# An antibody Fv against the helices of COA8

The starting design is an antibody Fv that sits against a helical surface of human cytochrome c oxidase assembly factor 8 (COA8). Every structure and binding effect described here comes from computation, not experiment.

Target sequence: APERGAERRDTAPSGVSRFCPPRKSCHDWIGPPDKYSNLRPVHFYIPENESPLEQKLRKLRQETQEWNQQFWANQNLTFSKEKEEFIHSRLKTKGLGLRTESGQKATLNAEEMADFYKEFLSKNFQKHMYYNRDWYKRNFAITFFMGKVALERIWNKLKQKQKKRSN

Starting design: VH: EVQLVESGGGLVQPGRSLRLSCAASGFTFVFYGMNWVRQAPGKGLEWVSYISSSGGSTEYADSVQGRFTISRDNGKNSLYLQMNSLRAEDTALYFCAKDYEYGSWSFDYWGQGTMVTVSS VL: QSELTQPRSVSGSPGQSVTISCTGTSSNIEAGYDVHWYQQHPGKAPKLLISDNSERPSGVPDRFSGSKSGNTASLTISGLQAEDEADYYCQSADSSLDAHVFGTGTDVTVL

Co-folded model of the target and the binder:
């Protein structure tokens, strides 16, 4: 099972993004939730004087966002498809129709649905393990480049102070 | 062992199209951005196109912008280059190449290439 | 098509050190973009030797080293061996082309 399984994270991914840079002059902005992943994309600002290192960080963050959105969109579709297939299979075994007498979709009770959730988590365990490994690798790389950018900005500040004093 | 195998090259007339394929194995294809790089006979290397690991971002050299389309199928571990409106100057050996690491813009594994010849 | 400038050829005797220069422009190396190095034997695909100016990928002998200063990057091959006879290319990003650019290539000959 994933550390951030869809069931456990229904309330966490919604709302305001945490990807906004810490600086008040940030012009990044957050779009509406993606239809399939239910994640809010960050639209990154490209400053006119972006350094090569800053460019690398921005592209890495953009590509990580794309990767994360694709994973959860695929998982949400797989979850929905397999859930319906499980319900249909169990209703068929019980000799019941796919719809109630009122025309609404027939459902299974909570105990029966728990079997589905256990099977789904077990079946997808390895995929979520690989996702977690890649997530940590990407976030380590992002943190590393954030540190390098911070050092670059400090260095540029010191060079400007030295230039002012020599003038 | 990492392997990248290109195919789909051949002799075509100017203005025609070709589609190149690259089959990847020996690494987790979906983790890495992929590139096409070409080398004209007797000449140096020229970067052609890039696609991100998810397929959500693409970039093209100015010389091919609007004519070539890079794509990938992560379920088949395959990379593609659709080349339309081919010109004589597109004649080259085309390599697919794997990004080295996150945040690095270098290419650690390359295929052996597939030859594209555009001639009347 | 912008290219990074390299000497056409460099030669050395076995055991000697050779250095290949790669000179850029204000839109690539001088702007601060990293430089990468590739080795290409005749009829073979390129192989990454140096990434991000000085990093050696796993499996690359430590006799290969890279550096960058200002608008020039250098690849040094210490203890030249016969198998090092090949073409060598540098590569960088270029802001004016929004692309990657390669050097003109250097033919290394082992005497």
């Amino acid at each position: 099972a994933p550390e951030r399984g869809a069931e456990r994270r229904d309330t966490a991914p919604s709302g305001v993004s945490r990807f906004c840079p810490p600086r008040k002059s940030c012009h990044d902005w957050i779009g509406p939730p993606d239809k399939y992943s239910n994640l809010r994309p960050v639209h990154f600002y490209i400053p006119e004087n972006e350094s090569p290192l800053e460019q690398k960080l921005r592209k890495l963050r953009q590509e990580t966002q794309e990767w994360n959105q694709q994973f959860w969109a695929n998982q949400n579709l797989t979850f929905s498809k397999e859930k319906e297939e499980f319900i249909h299979s169990r209703l068929k075994t019980k000799g019941l129709g796919l719809r109630t007498e009122s025309g609404q979709k027939a459902t299974l009770n909570a105990e029966e649905m728990a079997d589905f959730y256990k099977e789904f988590l077990s079946k997808n365990f390895q995929k979520h393990m690989y996702y977690n490994r890649d997530w940590y690798k990407r976030n380590f790389a992002i943190t590393f480049f954030m540190g390098k950018v911070a050092l670059e900005r400090i260095w540029n500040k010191l060079k400007q102070k030295q230039k002012k004093r020599s003038n | 062992e990492v392997q990248l195998v290109e195919s789909g090259g051949g002799l075509v007339q100017p203005g025609r199209s070709l589609r190149l394929s690259c089959a990847a194995s020996g690494f987790t294809f979906v983790f890495y951005g992929m590139n096409w790089v070409r080398q004209a006979p007797g000449k140096g290397l020229e970067w052609v196109s890039y696609i991100s690991s998810s397929g959500g971002s693409t970039e093209y050299a100015d010389s091919v912008q609007g004519r070539f389309t890079i794509s990938r199928d992560n379920g088949k571990n395959s990379l593609y280059l659709q080349m339309n409106s081919l010109r004589a100057e597109d004649t080259a050996l085309y390599f697919c190449a794997k990004d080295y690491e996150y945040g690095s813009w270098s290419f650690d594994y390359w295929g052996q290439g597939t030859m594209v010849t555009v001639s009347s | 098509q912008s290219e990074l400038t390299q000497p056409r050829s460099v030669s050395g005797s076995p055991g000697q050190s050779v250095t290949i220069s790669c000179t850029g422009t204000s839109s690539n190396i001088e702007a601060g973009y990293d430089v990468h190095w590739y080795q290409q034997h005749p009829g073979k695909a390129p192989k990454l030797l140096i990434s991000d100016n000085s990093e050696r990928p796993s499996g690359v002998p430590d006799r290969f080293s890279g550096s960058k200063s200002g608008n020039t990057a250098s690849l040094t091959i210490s203890g030249l061996q016969a198998e090092d006879e090949a073409d060598y290319y540098c590569q960088s990003a270029d802001s004016s082309l929004d692309a990657h650019v390669f050097g003109t290539g250097t033919d290394v000959t082992v005497l």

Binder residues are marked HC (heavy chain) or LC (light chain), and unmarked residues belong to the target. Numbering is sequential along each chain.

CDR-H2 faces an acidic patch, where HC Y50 hydrogen-bonds to E63 and HC S52, HC S54 and HC S57 to E66. Nearby, HC E59 forms a salt bridge with K59. In CDR-H1, HC F31 rests on D134. In CDR-H3, HC Y102 lies between L60 and the helix carrying K137 and R138, while HC W105 covers Q55 and K56. LC Y33 meets P52 and Q55, and LC D34 pairs with K56.

Each variant is compared with the template, meaning the best design so far.

## CDR-H3 and the CDR1 loops

What does HC Y102->T do to complex formation? The tyrosine lies against L60, K137 and R138 and hydrogen-bonds to D134.

Complex formation is predicted to be about the same, so the template stays. Threonine keeps L60 and reaches A141 but gives up the other contacts, and the CDR-H2 hydrogen bonds to E66 rearrange. The tyrosine's bond to D134 therefore seems dispensable.

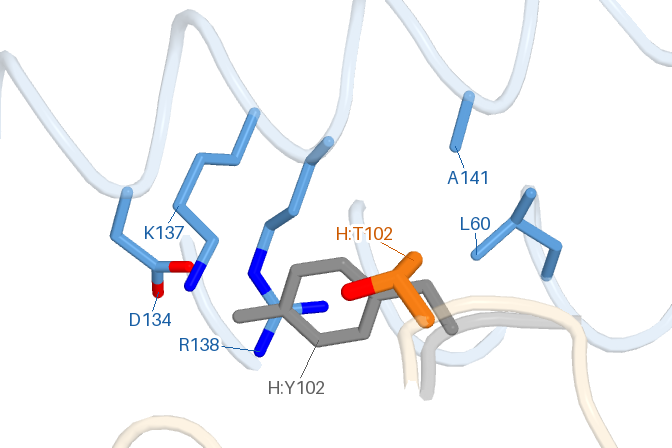
HC Y102->T beside L60, D134, K137, R138 and A141, with the old side chain gray, the new one orange and target residues blue. Dashes in these pictures mark polar contacts in a single prediction; the text goes by what most predictions agree on, which may be fewer bonds.

How does HC Y32->Q/LC G32->I alter the interaction? HC Y32 has no lasting target contact, and LC G32 only grazes P52.

The predicted interaction is greatly diminished, and the pair is dropped. The Fv can no longer be placed reliably, so no new contacts can be read. The tyrosine may support its loop, or isoleucine may not fit where glycine does, but neither substitution is tested alone.

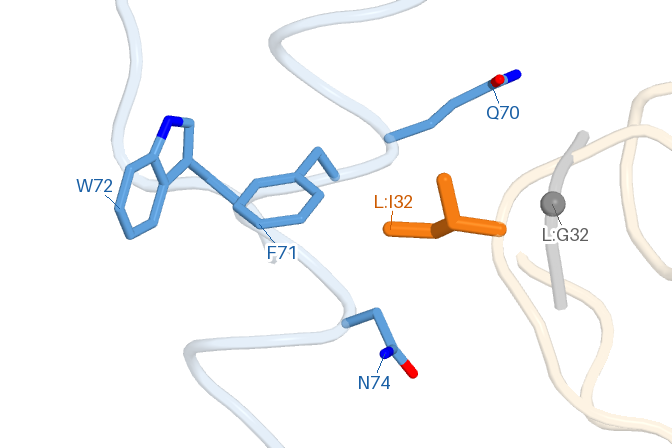
LC G32->I with Q70, F71, W72 and N74, the template overlaid on the variant's pose.

Does the Fv bind better with HC Y102->W/LC Y33->G? HC Y102 touches L60, D134, K137 and R138, while LC Y33 rests on P52 and hydrogen-bonds to Q55.

No, predicted binding is far worse, and the template stands. The modelled pose is too uncertain to interpret. Glycine removes a ring that touches the target, and tryptophan may be too bulky for its site, so either or both could be responsible.

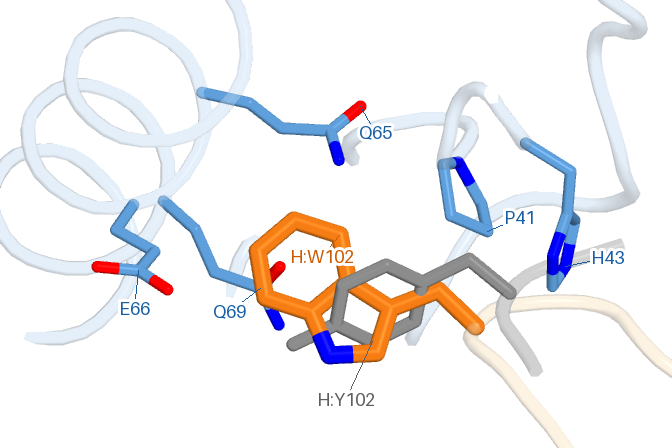
HC Y102->W with P41, H43, Q65, E66 and Q69, the template overlaid on the variant's pose.

After HC V30->S/HC Y102->F, does the Fv bind more or less avidly? HC V30 makes no steady contact, while HC Y102 lies against L60, K137 and R138 and bonds to D134.

More avidly, the prediction says, and both substitutions enter the template. HC S30 brushes R138, HC F102 nestles against L60, R138, A141 and I142, and HC F31 gains K137. A ring without a hydroxyl plausibly suits these largely nonpolar neighbours, though the credit cannot be divided between the two substitutions.

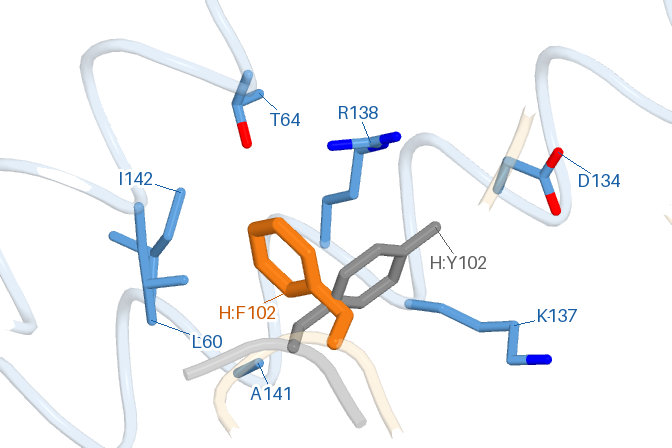
HC Y102->F among L60, T64, D134, K137, R138, A141 and I142.

## CDR-L3 and CDR-H2

LC A93->H: keep or toss, as far as binding goes? This CDR-L3 alanine has no steady contact with the target.

Either, since predicted binding is about the same, and the template retains alanine. Histidine just reaches Q55, while HC F31 trades K137 for Y130. So light a touch probably adds little.

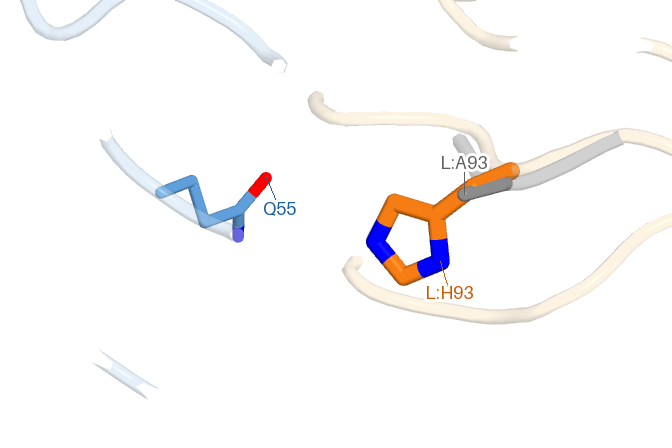
LC A93->H near Q55.

Does LC A93->F improve or worsen binding? It replaces the same alanine, which stands clear of the target.

Neither, as the substitution is predicted to be neutral, and it is not carried forward. Phenylalanine skims Q55 and K59. HC Y32 gains a hydrogen bond to K137 and HC F31 again moves to Y130, but CDR-H2 loses bonds to E66 and Q70. These shifts may cancel out.

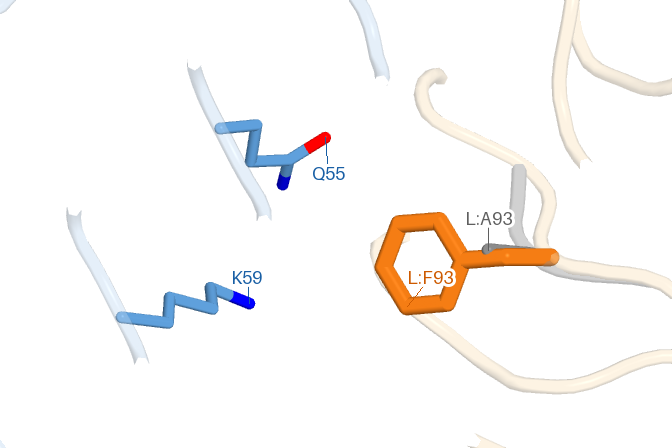
LC A93->F near Q55 and K59.

What happens to complex formation with HC S53->F? This CDR-H2 serine hydrogen-bonds to R138.

Complex formation is predicted to be strongly disfavoured, so serine stays. No dependable pose emerges. Phenylalanine cannot make the serine's side-chain hydrogen bond, and its ring probably crowds a tight polar site.

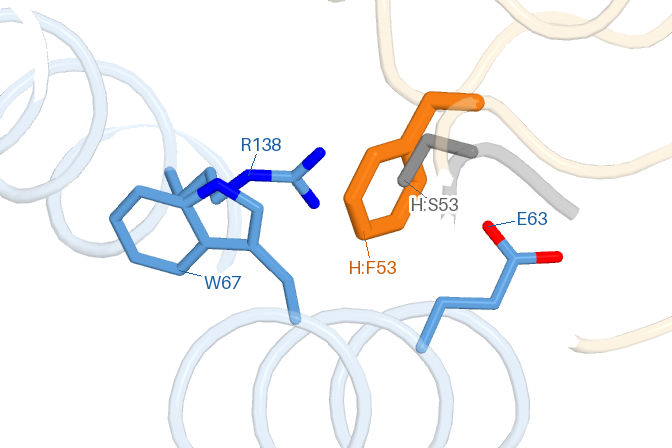
HC S53->F with E63, W67 and R138.

How does LC A93->Y change the interaction? The template's alanine still makes no lasting contact.

The predicted interaction is enhanced, and this variant becomes the template. Tyrosine only brushes Q55 and K59, much as phenylalanine does, and HC F102 loses A141. Since histidine and phenylalanine are both neutral here, the hydroxyl at the ring's tip may suit this polar edge, but the contacts do not explain the gain.

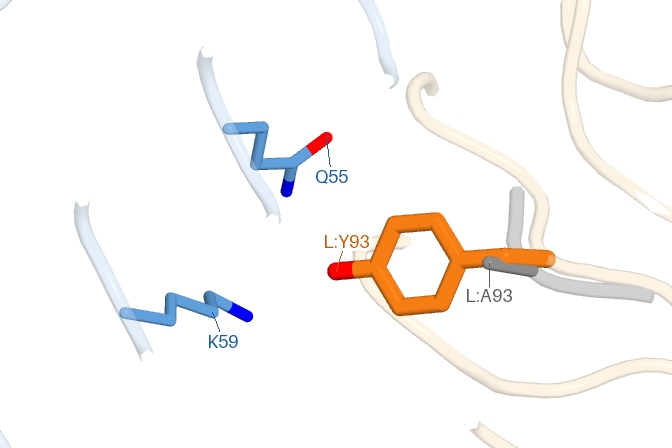
LC A93->Y near Q55 and K59.

Is binding better with HC S53->D? The serine hydrogen-bonds to the positively charged R138.

No, it is predicted to be worse, and serine is retained. Aspartate forms a salt bridge with R138 but also brings its negative charge close to E63. HC Y50 loses its packing against E63, and HC G103 its backbone bond to K56. Repulsion probably outweighs both the salt bridge and gains elsewhere, such as a bond from LC Y93 to Q55. Together with the phenylalanine result, this suggests a site for a small, uncharged, polar residue.

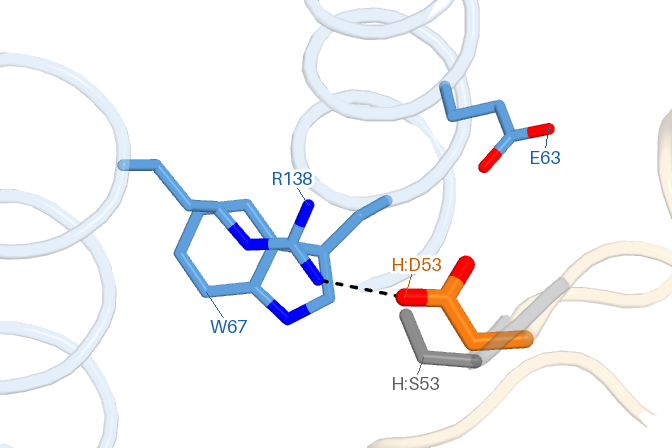
HC S53->D with E63, W67 and R138.

## CDR-H1 and its CDR-H2 neighbours

With HC F31->E, does the Fv bind more or less avidly? The phenylalanine lies against D134 and K137.

Apparently neither, as computed binding looks unchanged, and the template stays. Glutamate forms salt bridges with R133 and K137, and HC T28 gains a hydrogen bond to R133. However, the new carboxylate also sits against the negative D134, which may offset those attractions.

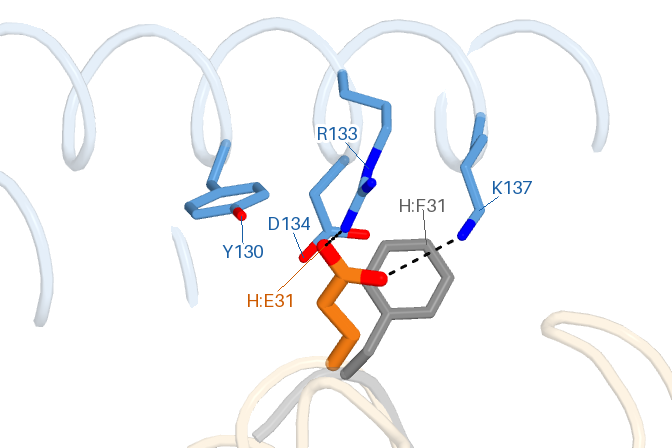
HC F31->E among Y130, R133, D134 and K137.

Is HC F31->N one to keep or toss? A neutral amide replaces the ring resting on D134 and K137.

Either would do, with binding expected to be about the same, so phenylalanine remains. Asparagine hydrogen-bonds to W67 and D134 and, through its backbone, to R138. The framework residue HC N74 gains a bond to Q70. Losses may balance this: HC Y50 no longer packs against E63, HC F102 leaves L60, and HC G103 loses its bond to K56.

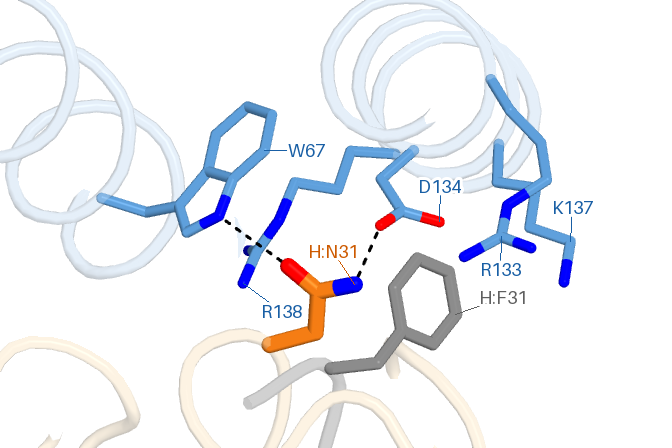
HC F31->N among W67, R133, D134, K137 and R138.

Can you tell whether HC F31->S improves or worsens binding? Once more, the outgoing ring touches D134 and K137.

It improves predicted binding, and serine enters the template. It hydrogen-bonds to D134, and its backbone to R138. HC T28 gains a bond to R133 and HC N74 to Q70, although HC F102 loses L60 and HC G103 loses K56. Asparagine makes similar bonds without a gain, so the difference may be that serine also leaves the HC Y50 packing intact and lets HC T28 engage.

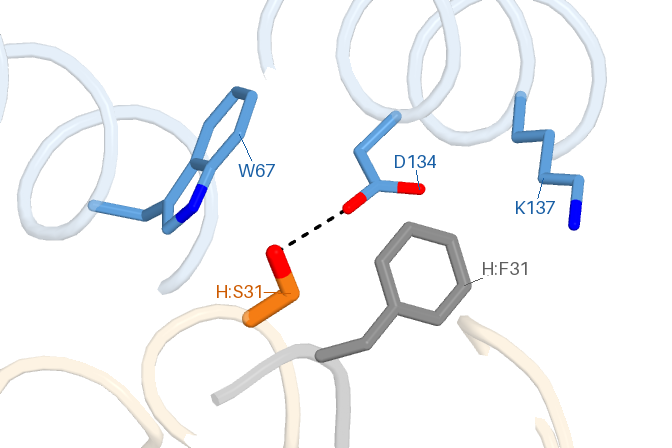
HC F31->S with W67, D134 and K137.

What do you predict for complex formation after HC S31->H? The serine bonds to D134 and, by its backbone, to R138.

Complex formation is predicted to be essentially unaffected, and the template keeps serine. Histidine preserves these bonds and adds packing against W67, Y130 and Y131, while HC T28 loses R133. Small size alone thus seems not to be what matters, since a larger polar side chain fares about as well.

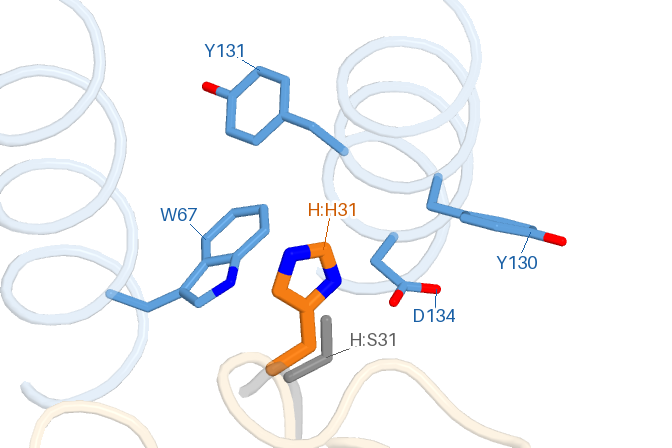
HC S31->H among W67, Y130, Y131 and D134.

How is the interaction altered by HC T28->I/HC S54->N? HC T28 hydrogen-bonds to R133. HC S54 lies against E66 and Q70, with a hydrogen bond to E66 and a backbone bond to Q70.

The modelled interaction is diminished, and the pair is set aside. Isoleucine rests on Y130 in place of the R133 bond, and asparagine bonds to Q70 and the backbone of E66. HC S31 loses its bond to R138, HC N74 its bond to Q70, and HC F102 its contact with D134. A loosened polar network is the likely cost, though neither substitution can be singled out.

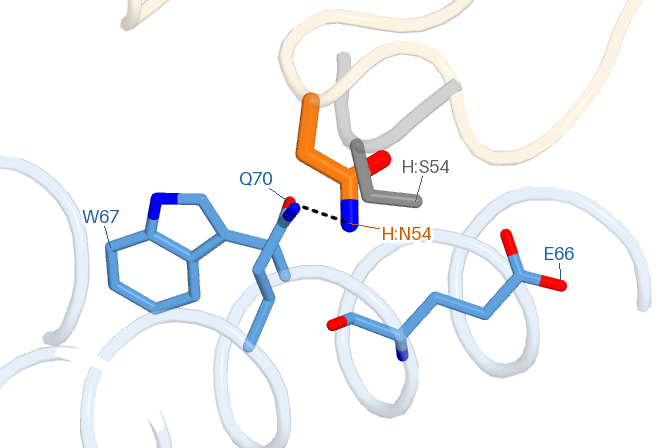
HC S54->N with E66, W67 and Q70.

## The whole interface

The best design of the series carries HC V30->S/HC F31->S/HC Y102->F/LC A93->Y. It is predicted to bind far better than the starting design, and its interface is modelled with confidence.

Its sequence: VH: EVQLVESGGGLVQPGRSLRLSCAASGFTFSSYGMNWVRQAPGKGLEWVSYISSSGGSTEYADSVQGRFTISRDNGKNSLYLQMNSLRAEDTALYFCAKDYEFGSWSFDYWGQGTMVTVSS VL: QSELTQPRSVSGSPGQSVTISCTGTSSNIEAGYDVHWYQQHPGKAPKLLISDNSERPSGVPDRFSGSKSGNTASLTISGLQAEDEADYYCQSYDSSLDAHVFGTGTDVTVL

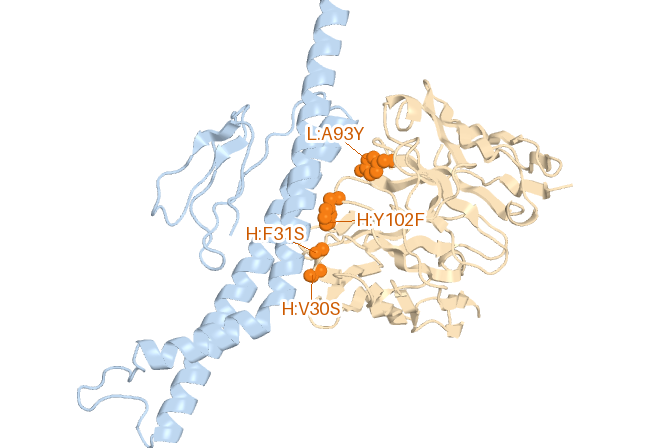
The whole final complex, with the target pale blue, the binder pale orange and side chains that differ from the start as orange spheres.

The predictions favour a binder that meets the target's acidic residues with uncharged hydrogen-bonding groups. CDR-H2 supplies these through HC Y50 at E63 and HC S54 and HC S57 at E66, while HC S53 does best as a serine bonded to R138. In CDR-H1, serine or histidine is preferred at HC position 31, facing D134, and with serine there HC T28 reaches R133.

Aromatic rings provide much of the packing. HC F102, favoured together with HC S30, lies along D134, K137 and R138, although threonine can stand in for the starting tyrosine. HC W105 covers Q55, K56 and K59, and LC Y33 covers P52 and Q55. Tyrosine is preferred at LC position 93 despite its slight contact. Acidic side chains meet the target's lysines, with HC E59 at K59 and LC D34 and LC D52 at K56, though no variant tests them.

The predictions argue against bulk or negative charge at HC position 53. They also disfavour HC Y32->Q/LC G32->I, HC Y102->W/LC Y33->G and HC T28->I/HC S54->N, each judged only as a pair. Where the target's basic residues sit beside E63 or D134, an added carboxylate brings no predicted gain even when it forms a salt bridge, and serine is the favoured choice.